Scientist: The starting design is a 66-residue minibinder against a WG repeat-containing protein from Bacteroidota.

Target: MKNLIIIIFILSLFSCSKRFKPVTNENEYFELTELNTKDTLFRISKNEFYEMGDDFAFVNRKGDTIISSEKIYFTFKDTITTFGIVLEKETYDLIGINRKGERIFEVYMYDNGPDYISEGLFRIKKNGKIGFANEKGEIIIKPQFECASNFENGIASVTYDCYLYYNLDEHLRSESESWFEIDKTGKRIE

Starting binder: MTKNERQYAWIRRILRMLQMWADEAEPRGVSLDEVLAEYPFGPNEEEHDEIAAMLERMIAAYEASQ

Here is the predicted structure of the unmutated complex.
Amino acid sequence: MKNLIIIIFILSLFSCSKRFKPVTNENEYFELTELNTKDTLFRISKNEFYEMGDDFAFVNRKGDTIISSEKIYFTFKDTITTFGIVLEKETYDLIGINRKGERIFEVYMYDNGPDYISEGLFRIKKNGKIGFANEKGEIIIKPQFECASNFENGIASVTYDCYLYYNLDEHLRSESESWFEIDKTGKRIE
Amino acid sequence: MTKNERQYAWIRRILRMLQMWADEAEPRGVSLDEVLAEYPFGPNEEEHDEIAAMLERMIAAYEASQ
């Protein structure tokens, strides 16, 4: 028992230098339904106070249920205009949903949480590939990159070939010999 | 990791994110609402405070059940 525990610990230390790529499940993705709607959807909770995991619905102004909580564990906002970002029940992924409650992408996750908007864009994922969406949830740069930085000064660094590893301090790192730069339309900067 | 352990890890991650947003405002000389507007699903200040309080309660309940 003592020697087995030591061996397991030693193997765990070797695992700190192992390369791996996160694998996402194959998902069905849908498009945004409406970009310029006047009919905001409102979260109505079954309980007096909304809590994570509660039953709820997003309803229109007539009170019709448009999106149920069947597949949604949590919502950050109590309204949806063009799209919503929710925590999905089965995966615990942060996903974008259209006004029908259908998955449009995953939100890129940083160590501390979801990606931030930089220069009007934030990173999204489809089946492990990285693209960029705007504040309305429109995909501006199609998911295609293995790794990508966010935008700064009109430029993002991206690559089609990248691997992820944990360094000695347990932080997730990405490495590639093929980084290149793109502008906010997704065009390569030579 | 069990389903409950994944849920607990997510609750802690979201709470840290909310705390980081709140801590960002003062050094920048901006309001919490201004920080929150930088995120694609950023709650307003009232929503942020309500979510943080809820997550703290859920963390306390989980830890008490262990």

How does it sit?

Colleague: All the structures and outcomes here are computed, with no experimental testing. The binder's first helix lies against target Tyr73, Phe76, Leu87 and Tyr92. The loop after its second helix covers target Phe76, Ile85, Ile117 and Phe122, while its third helix meets target Glu51, Met52 and Phe74. Each candidate mutates the baseline, the best binder so far, and is compared with it.

Scientist: How would binding shift with Pro40→Arg?

Colleague: It would be expected to weaken. This loop proline nestles against target Ile85, Ile117 and Phe122. The candidate has no reliable pose, but a charged side chain plausibly suits that greasy patch poorly.

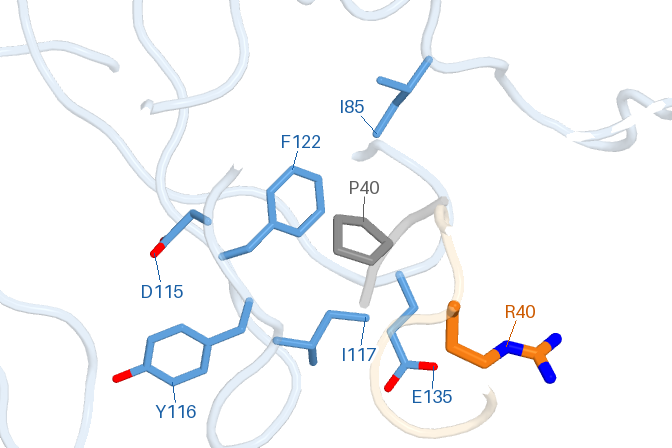
Pro40→Arg on the baseline pose, with the old side chain gray, the new one orange and target residues, including Ile85, Ile117 and Phe122, blue. These views use one predicted model apiece and draw its polar contacts as dashes; the description keeps to bonds found in a majority of the models.

Scientist: Can Glu38→Leu out-bind the baseline?

Colleague: No, it is predicted to fall short. In helix 2, Glu38 makes a backbone-to-backbone hydrogen bond with target Ile117. Leucine could too, and its placement is uncertain, so the contacts leave this unexplained.

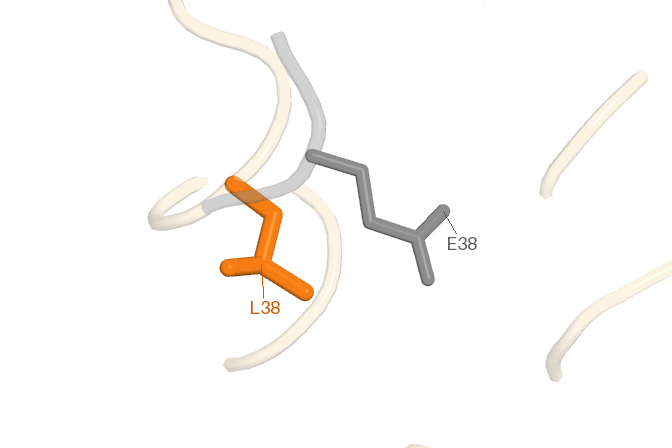
Glu38→Leu on the baseline pose, with no target residue close enough to draw.

Scientist: Up, down or flat: binding after Trp10→Val and Ile51→Asn?

Colleague: Down, as modelled. Trp10 in helix 1 touches target Leu87, Tyr92 and Met109, while Ile51 in helix 3 meets target Phe74 and Phe76. The new contacts are uncertain, and neither mutation can be blamed alone.

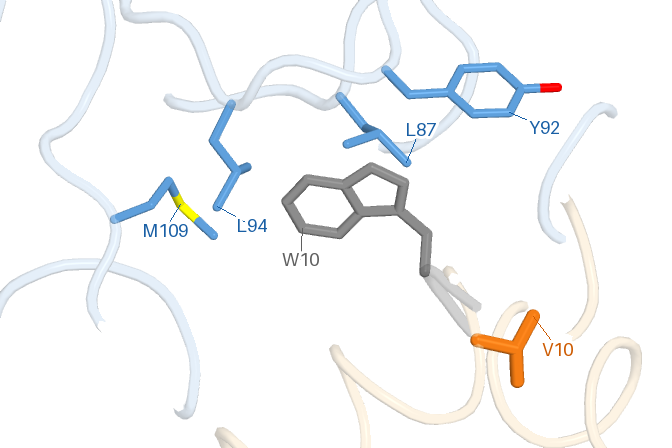
Trp10→Val overlaid near target Leu87, Tyr92 and Met109.

Scientist: What would Tyr39→Phe with Met54→Ile do to binding?

Colleague: Weaken it, by prediction. Loop residue Tyr39 rests on target Tyr116, and Met54 in helix 3 on target Glu51, Met52 and Phe74. The pair removes a hydroxyl and adds branching, but without a dependable pose the cause stays open.

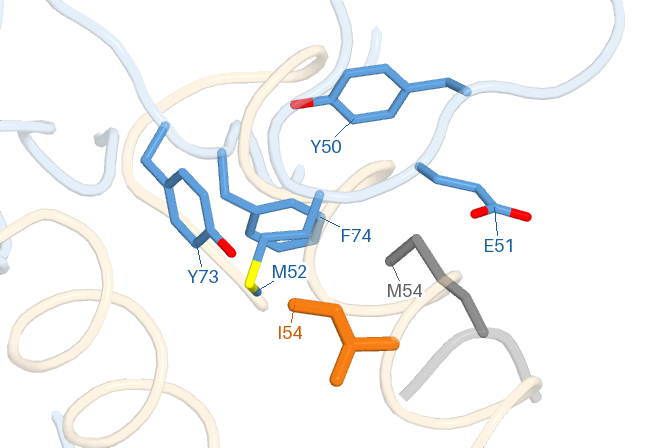
Met54→Ile overlaid near target Glu51, Met52 and Phe74.

Scientist: Can Ile51→Pro beat the baseline?

Colleague: No, its predicted binding is weaker. Its pose is unresolved, but proline may disturb helix 3 as well as the packing against target Phe74 and Phe76.

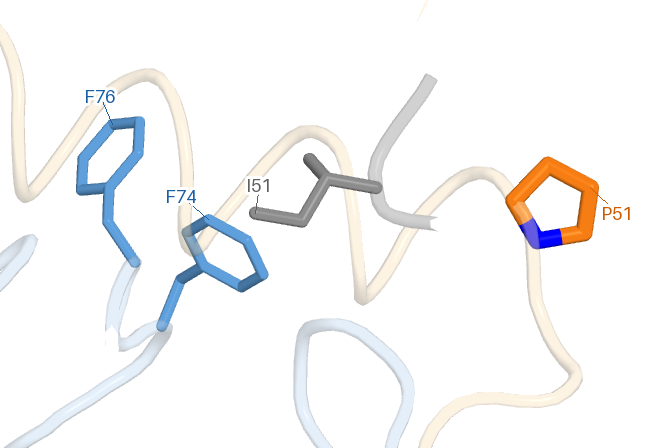
Ile51→Pro overlaid near target Phe74 and Phe76.

Scientist: Up, down or flat after Arg6→Asn and Glu47→Gly?

Colleague: Down, by prediction. Arg6 in helix 1 leans on target Tyr92, and Glu47 in helix 3 hydrogen-bonds to the backbone of target Asp78, despite their like charges. Either contact might suffer, but no trustworthy pose shows which.

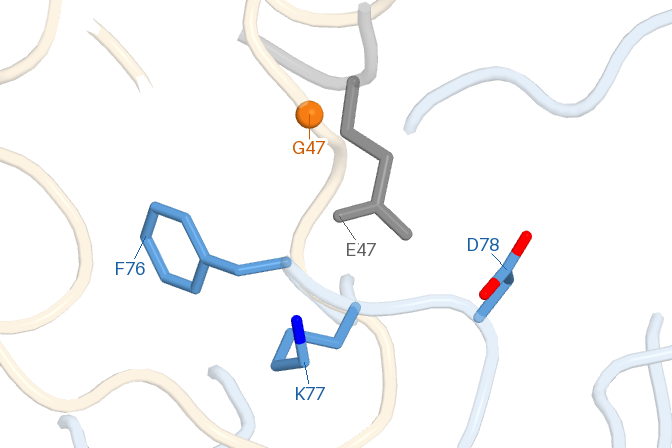
Glu47→Gly overlaid near target Lys77 and Asp78.

Scientist: How would binding respond to Ile51→Val?

Colleague: It is predicted to weaken. The candidate cannot be placed confidently, but valine, one carbon smaller, may reach target Phe74 and Phe76 less well.

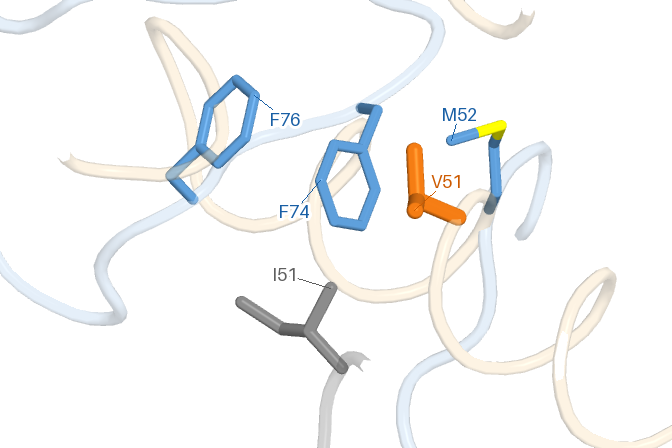
Ile51→Val overlaid near target Met52, Phe74 and Phe76.

Scientist: Can Trp10→Tyr bind better than the baseline?

Colleague: No, the prediction puts it behind. Besides its packing, Trp10 hydrogen-bonds to the backbone of target Tyr92. Tyrosine's arrangement is too uncertain to explain the loss.

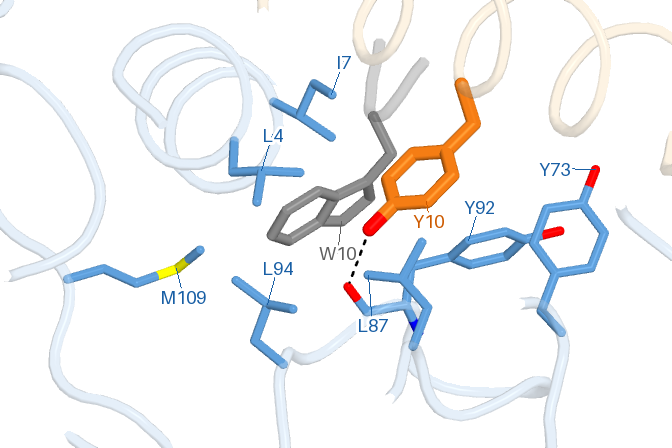
Trp10→Tyr with target Tyr73, Leu87, Tyr92 and Met109.

Scientist: Up, down or flat after Pro43→Leu?

Colleague: Up, by a large predicted margin, making this the new baseline. The loop proline only grazes target Phe76 and Lys77, whereas leucine settles against Phe76. Better hydrophobic contact may help, as may freeing the backbone from proline's ring.

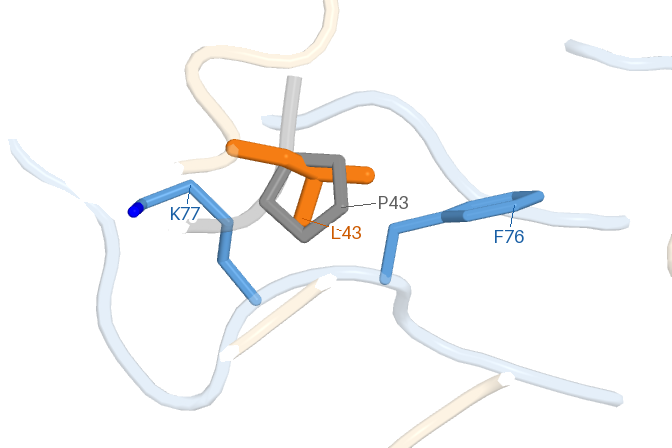
Pro43→Leu beside target Phe76 and Lys77.

Scientist: How would binding shift with Trp10→Ala?

Colleague: It would be expected to strengthen, and the mutation is kept. Alanine gives up target Leu87 but still touches Tyr92, whose backbone gains a hydrogen bond from binder Arg13. Perhaps a very small side chain lets the helix settle as tyrosine would not, though the tyrosine and valine candidates also lack binder Leu43.

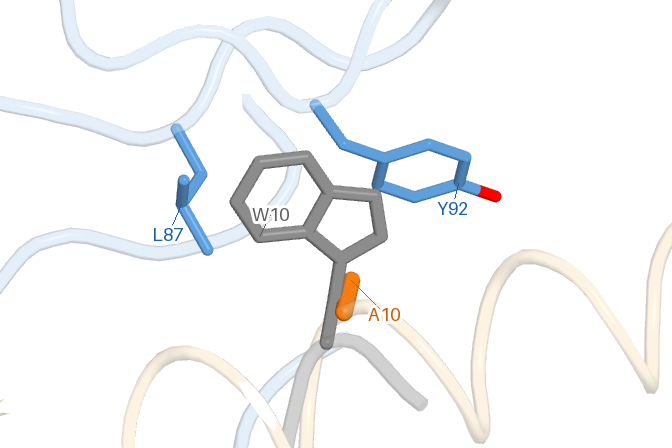
Trp10→Ala beside target Leu87 and Tyr92.

Scientist: Can Ile14→Phe out-bind this baseline?

Colleague: No, it is expected to fall short. This helix 1 position keeps target Phe76 and Leu87 and adds Leu94. The contacts don't explain the drop, though the ring may fit awkwardly.

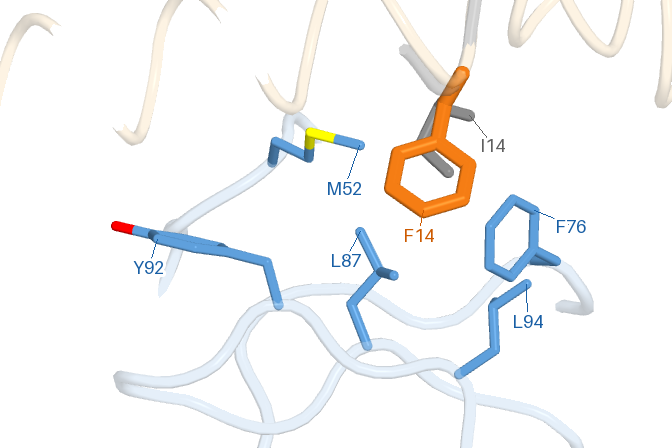
Ile14→Phe among target Phe76, Leu87 and Leu94.

Scientist: Up, down or flat after Gln7→Glu?

Colleague: Flat, as computed, so Gln7 stays in helix 1. Both residues lie against target Tyr73 and Tyr92. Glutamate adds a hydrogen bond to Tyr73, while binder Met20 loses touch with target Asn112, possibly offsetting it.

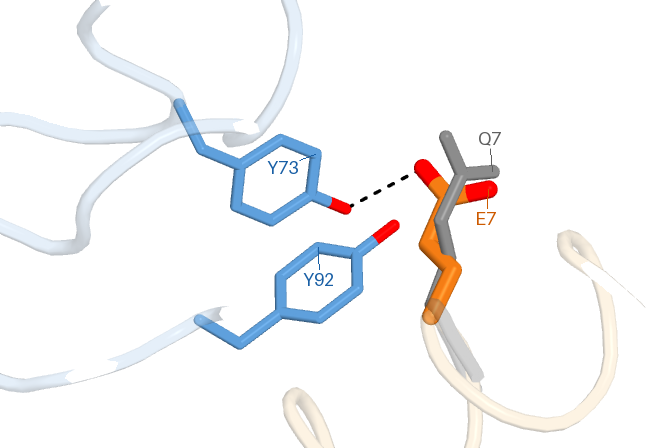
Gln7→Glu beside target Tyr73 and Tyr92.

Scientist: What would Met54→Leu do to binding?

Colleague: It is predicted to weaken sharply. Methionine fits against target Glu51 and Phe74, and the candidate finds no convincing pose. The site may need a flexible, unbranched chain, which would also fit the paired isoleucine result.

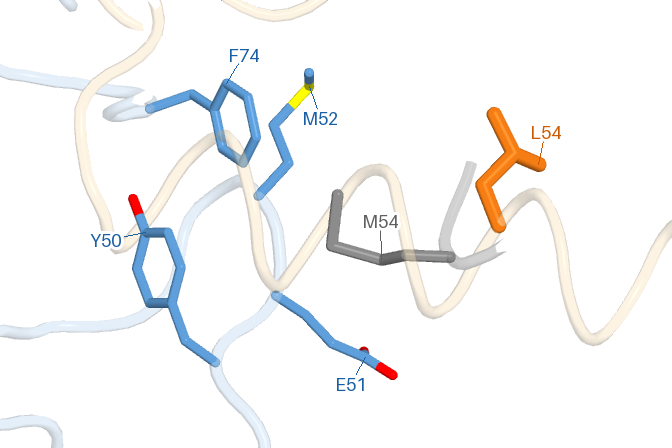
Met54→Leu overlaid near target Glu51, Met52 and Phe74.

Scientist: Can Ala37→Gly beat the baseline?

Colleague: No, a tie is predicted, so alanine stays. Either residue at this helix 2 position merely brushes target Ile117, so there seems little to gain or lose.

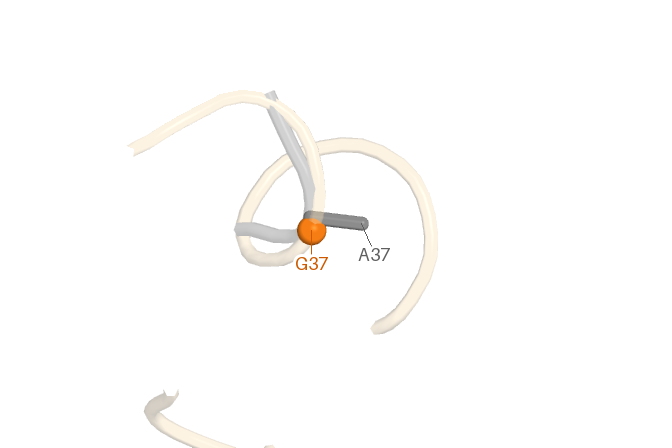
Ala37→Gly, with no target residue near enough to show.

Scientist: Up, down or flat after Glu38→Asp and Ile51→Arg?

Colleague: Down, in the model. Asp38 keeps the backbone bond to target Ile117. Arg51 still touches target Phe74, but trades packing against Phe76 for a hydrogen bond to its backbone and approaches the positive target Arg43. Binder Met20 loses target Asn112, and binder Arg57 loses its salt bridge to target Glu51. Repulsion may contribute, though neither mutation is isolated.

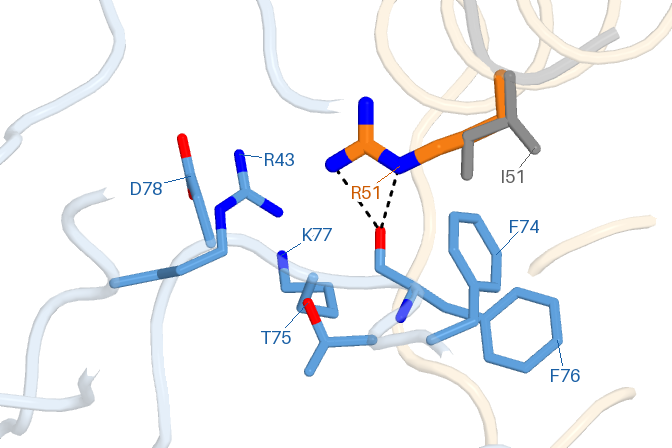
Ile51→Arg near target Arg43, Phe74 and Phe76.

Scientist: How would binding shift with Thr2→Leu and Ile11→Ala?

Colleague: It would strengthen, as modelled, and both join the baseline. Near the N-terminus, Thr2 has no steady contact, while leucine skims target Met52 and Tyr73. In helix 1, Ile11 grazes both, and alanine only Met52. Binder Arg6 gains a hydrogen bond to the backbone of target Glu90, and binder Met58 reaches target Glu51, although binder Met20 loses target Asn112. The pair may subtly reseat the binder, but neither earns separate credit.

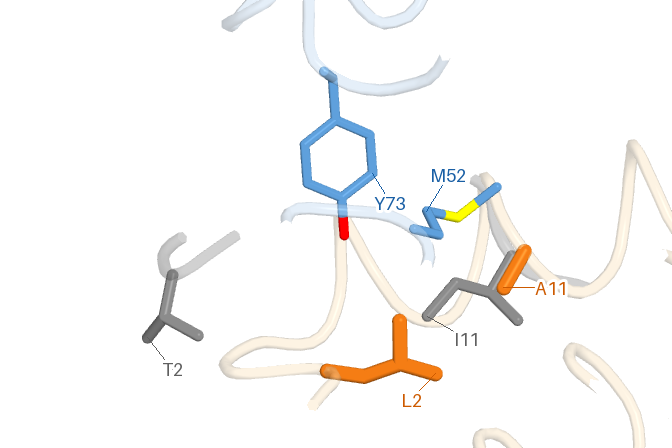
Thr2→Leu and Ile11→Ala near target Met52 and Tyr73.

Scientist: Can Arg6→Leu with Met17→Val out-bind that baseline?

Colleague: No, the predictions are about level, so neither is kept. In helix 1, Leu6 retains target Tyr92 without the Glu90 bond, and Val17 retains target Pro114 without Phe76. The contacts don't show why these losses are tolerated.

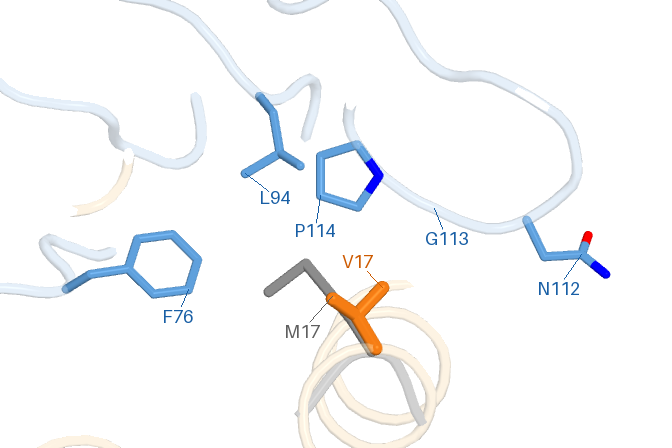
Met17→Val near target Phe76 and Pro114.

Scientist: Up, down or flat after Leu43→Val?

Colleague: Flat, by prediction, so leucine stays. Both lie against target Phe76, suggesting that either aliphatic side chain can supply this loop contact.

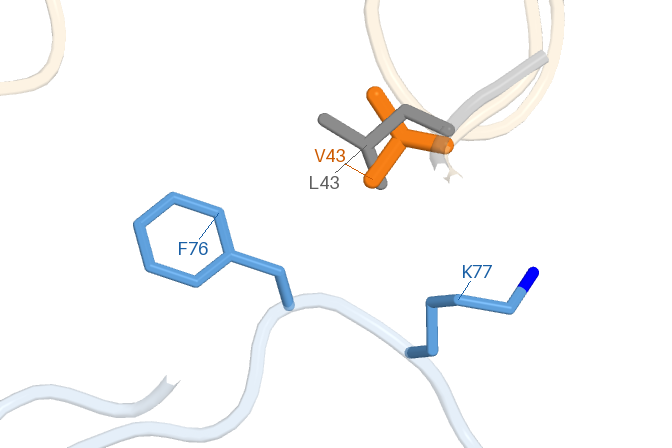
Leu43→Val beside target Phe76 and Lys77.

Scientist: Which design comes out best overall?

Colleague: The one carrying Thr2→Leu, Trp10→Ala, Ile11→Ala and Pro43→Leu. It has a confidently modelled interface and is predicted to bind far better than the start.

Final binder: MLKNERQYAAARRILRMLQMWADEAEPRGVSLDEVLAEYPFGLNEEEHDEIAAMLERMIAAYEASQ

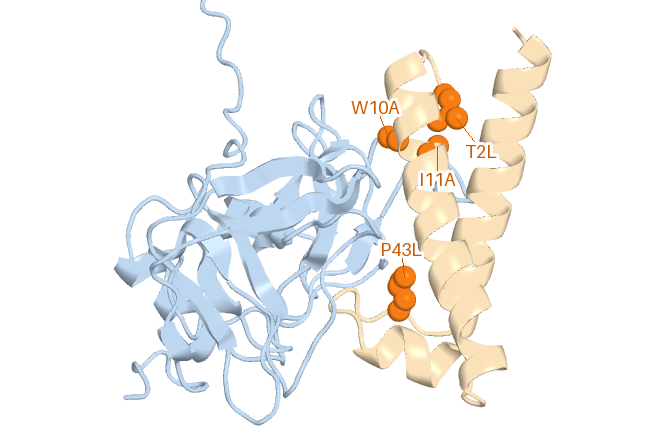
The final complex, with the target pale blue, the binder pale orange and side chains that differ from the start as orange spheres.

Scientist: So what does this target want from a binder?

Colleague: The predictions favor well-fitted hydrophobic contact around target Phe76, supplied by binder Ile14, Met17, Phe41, Ile51 and a leucine or valine at 43. They favor keeping binder Pro40 against target Ile85, Ile117 and Phe122, and the unbranched binder Met54 against target Glu51 and Phe74. Along helix 1, they prefer alanine at 10, with binder Arg13 bonding to the backbone of target Tyr92, and alanine at 11 when paired with leucine at 2.

On the binder, they argue against arginine at 40, leucine at 38, phenylalanine at 14, proline at 43 or 51, valine at 51 and especially leucine at 54. Fit appears to matter more than added contact, since an extra hydrogen bond or a larger ring need not improve predicted binding.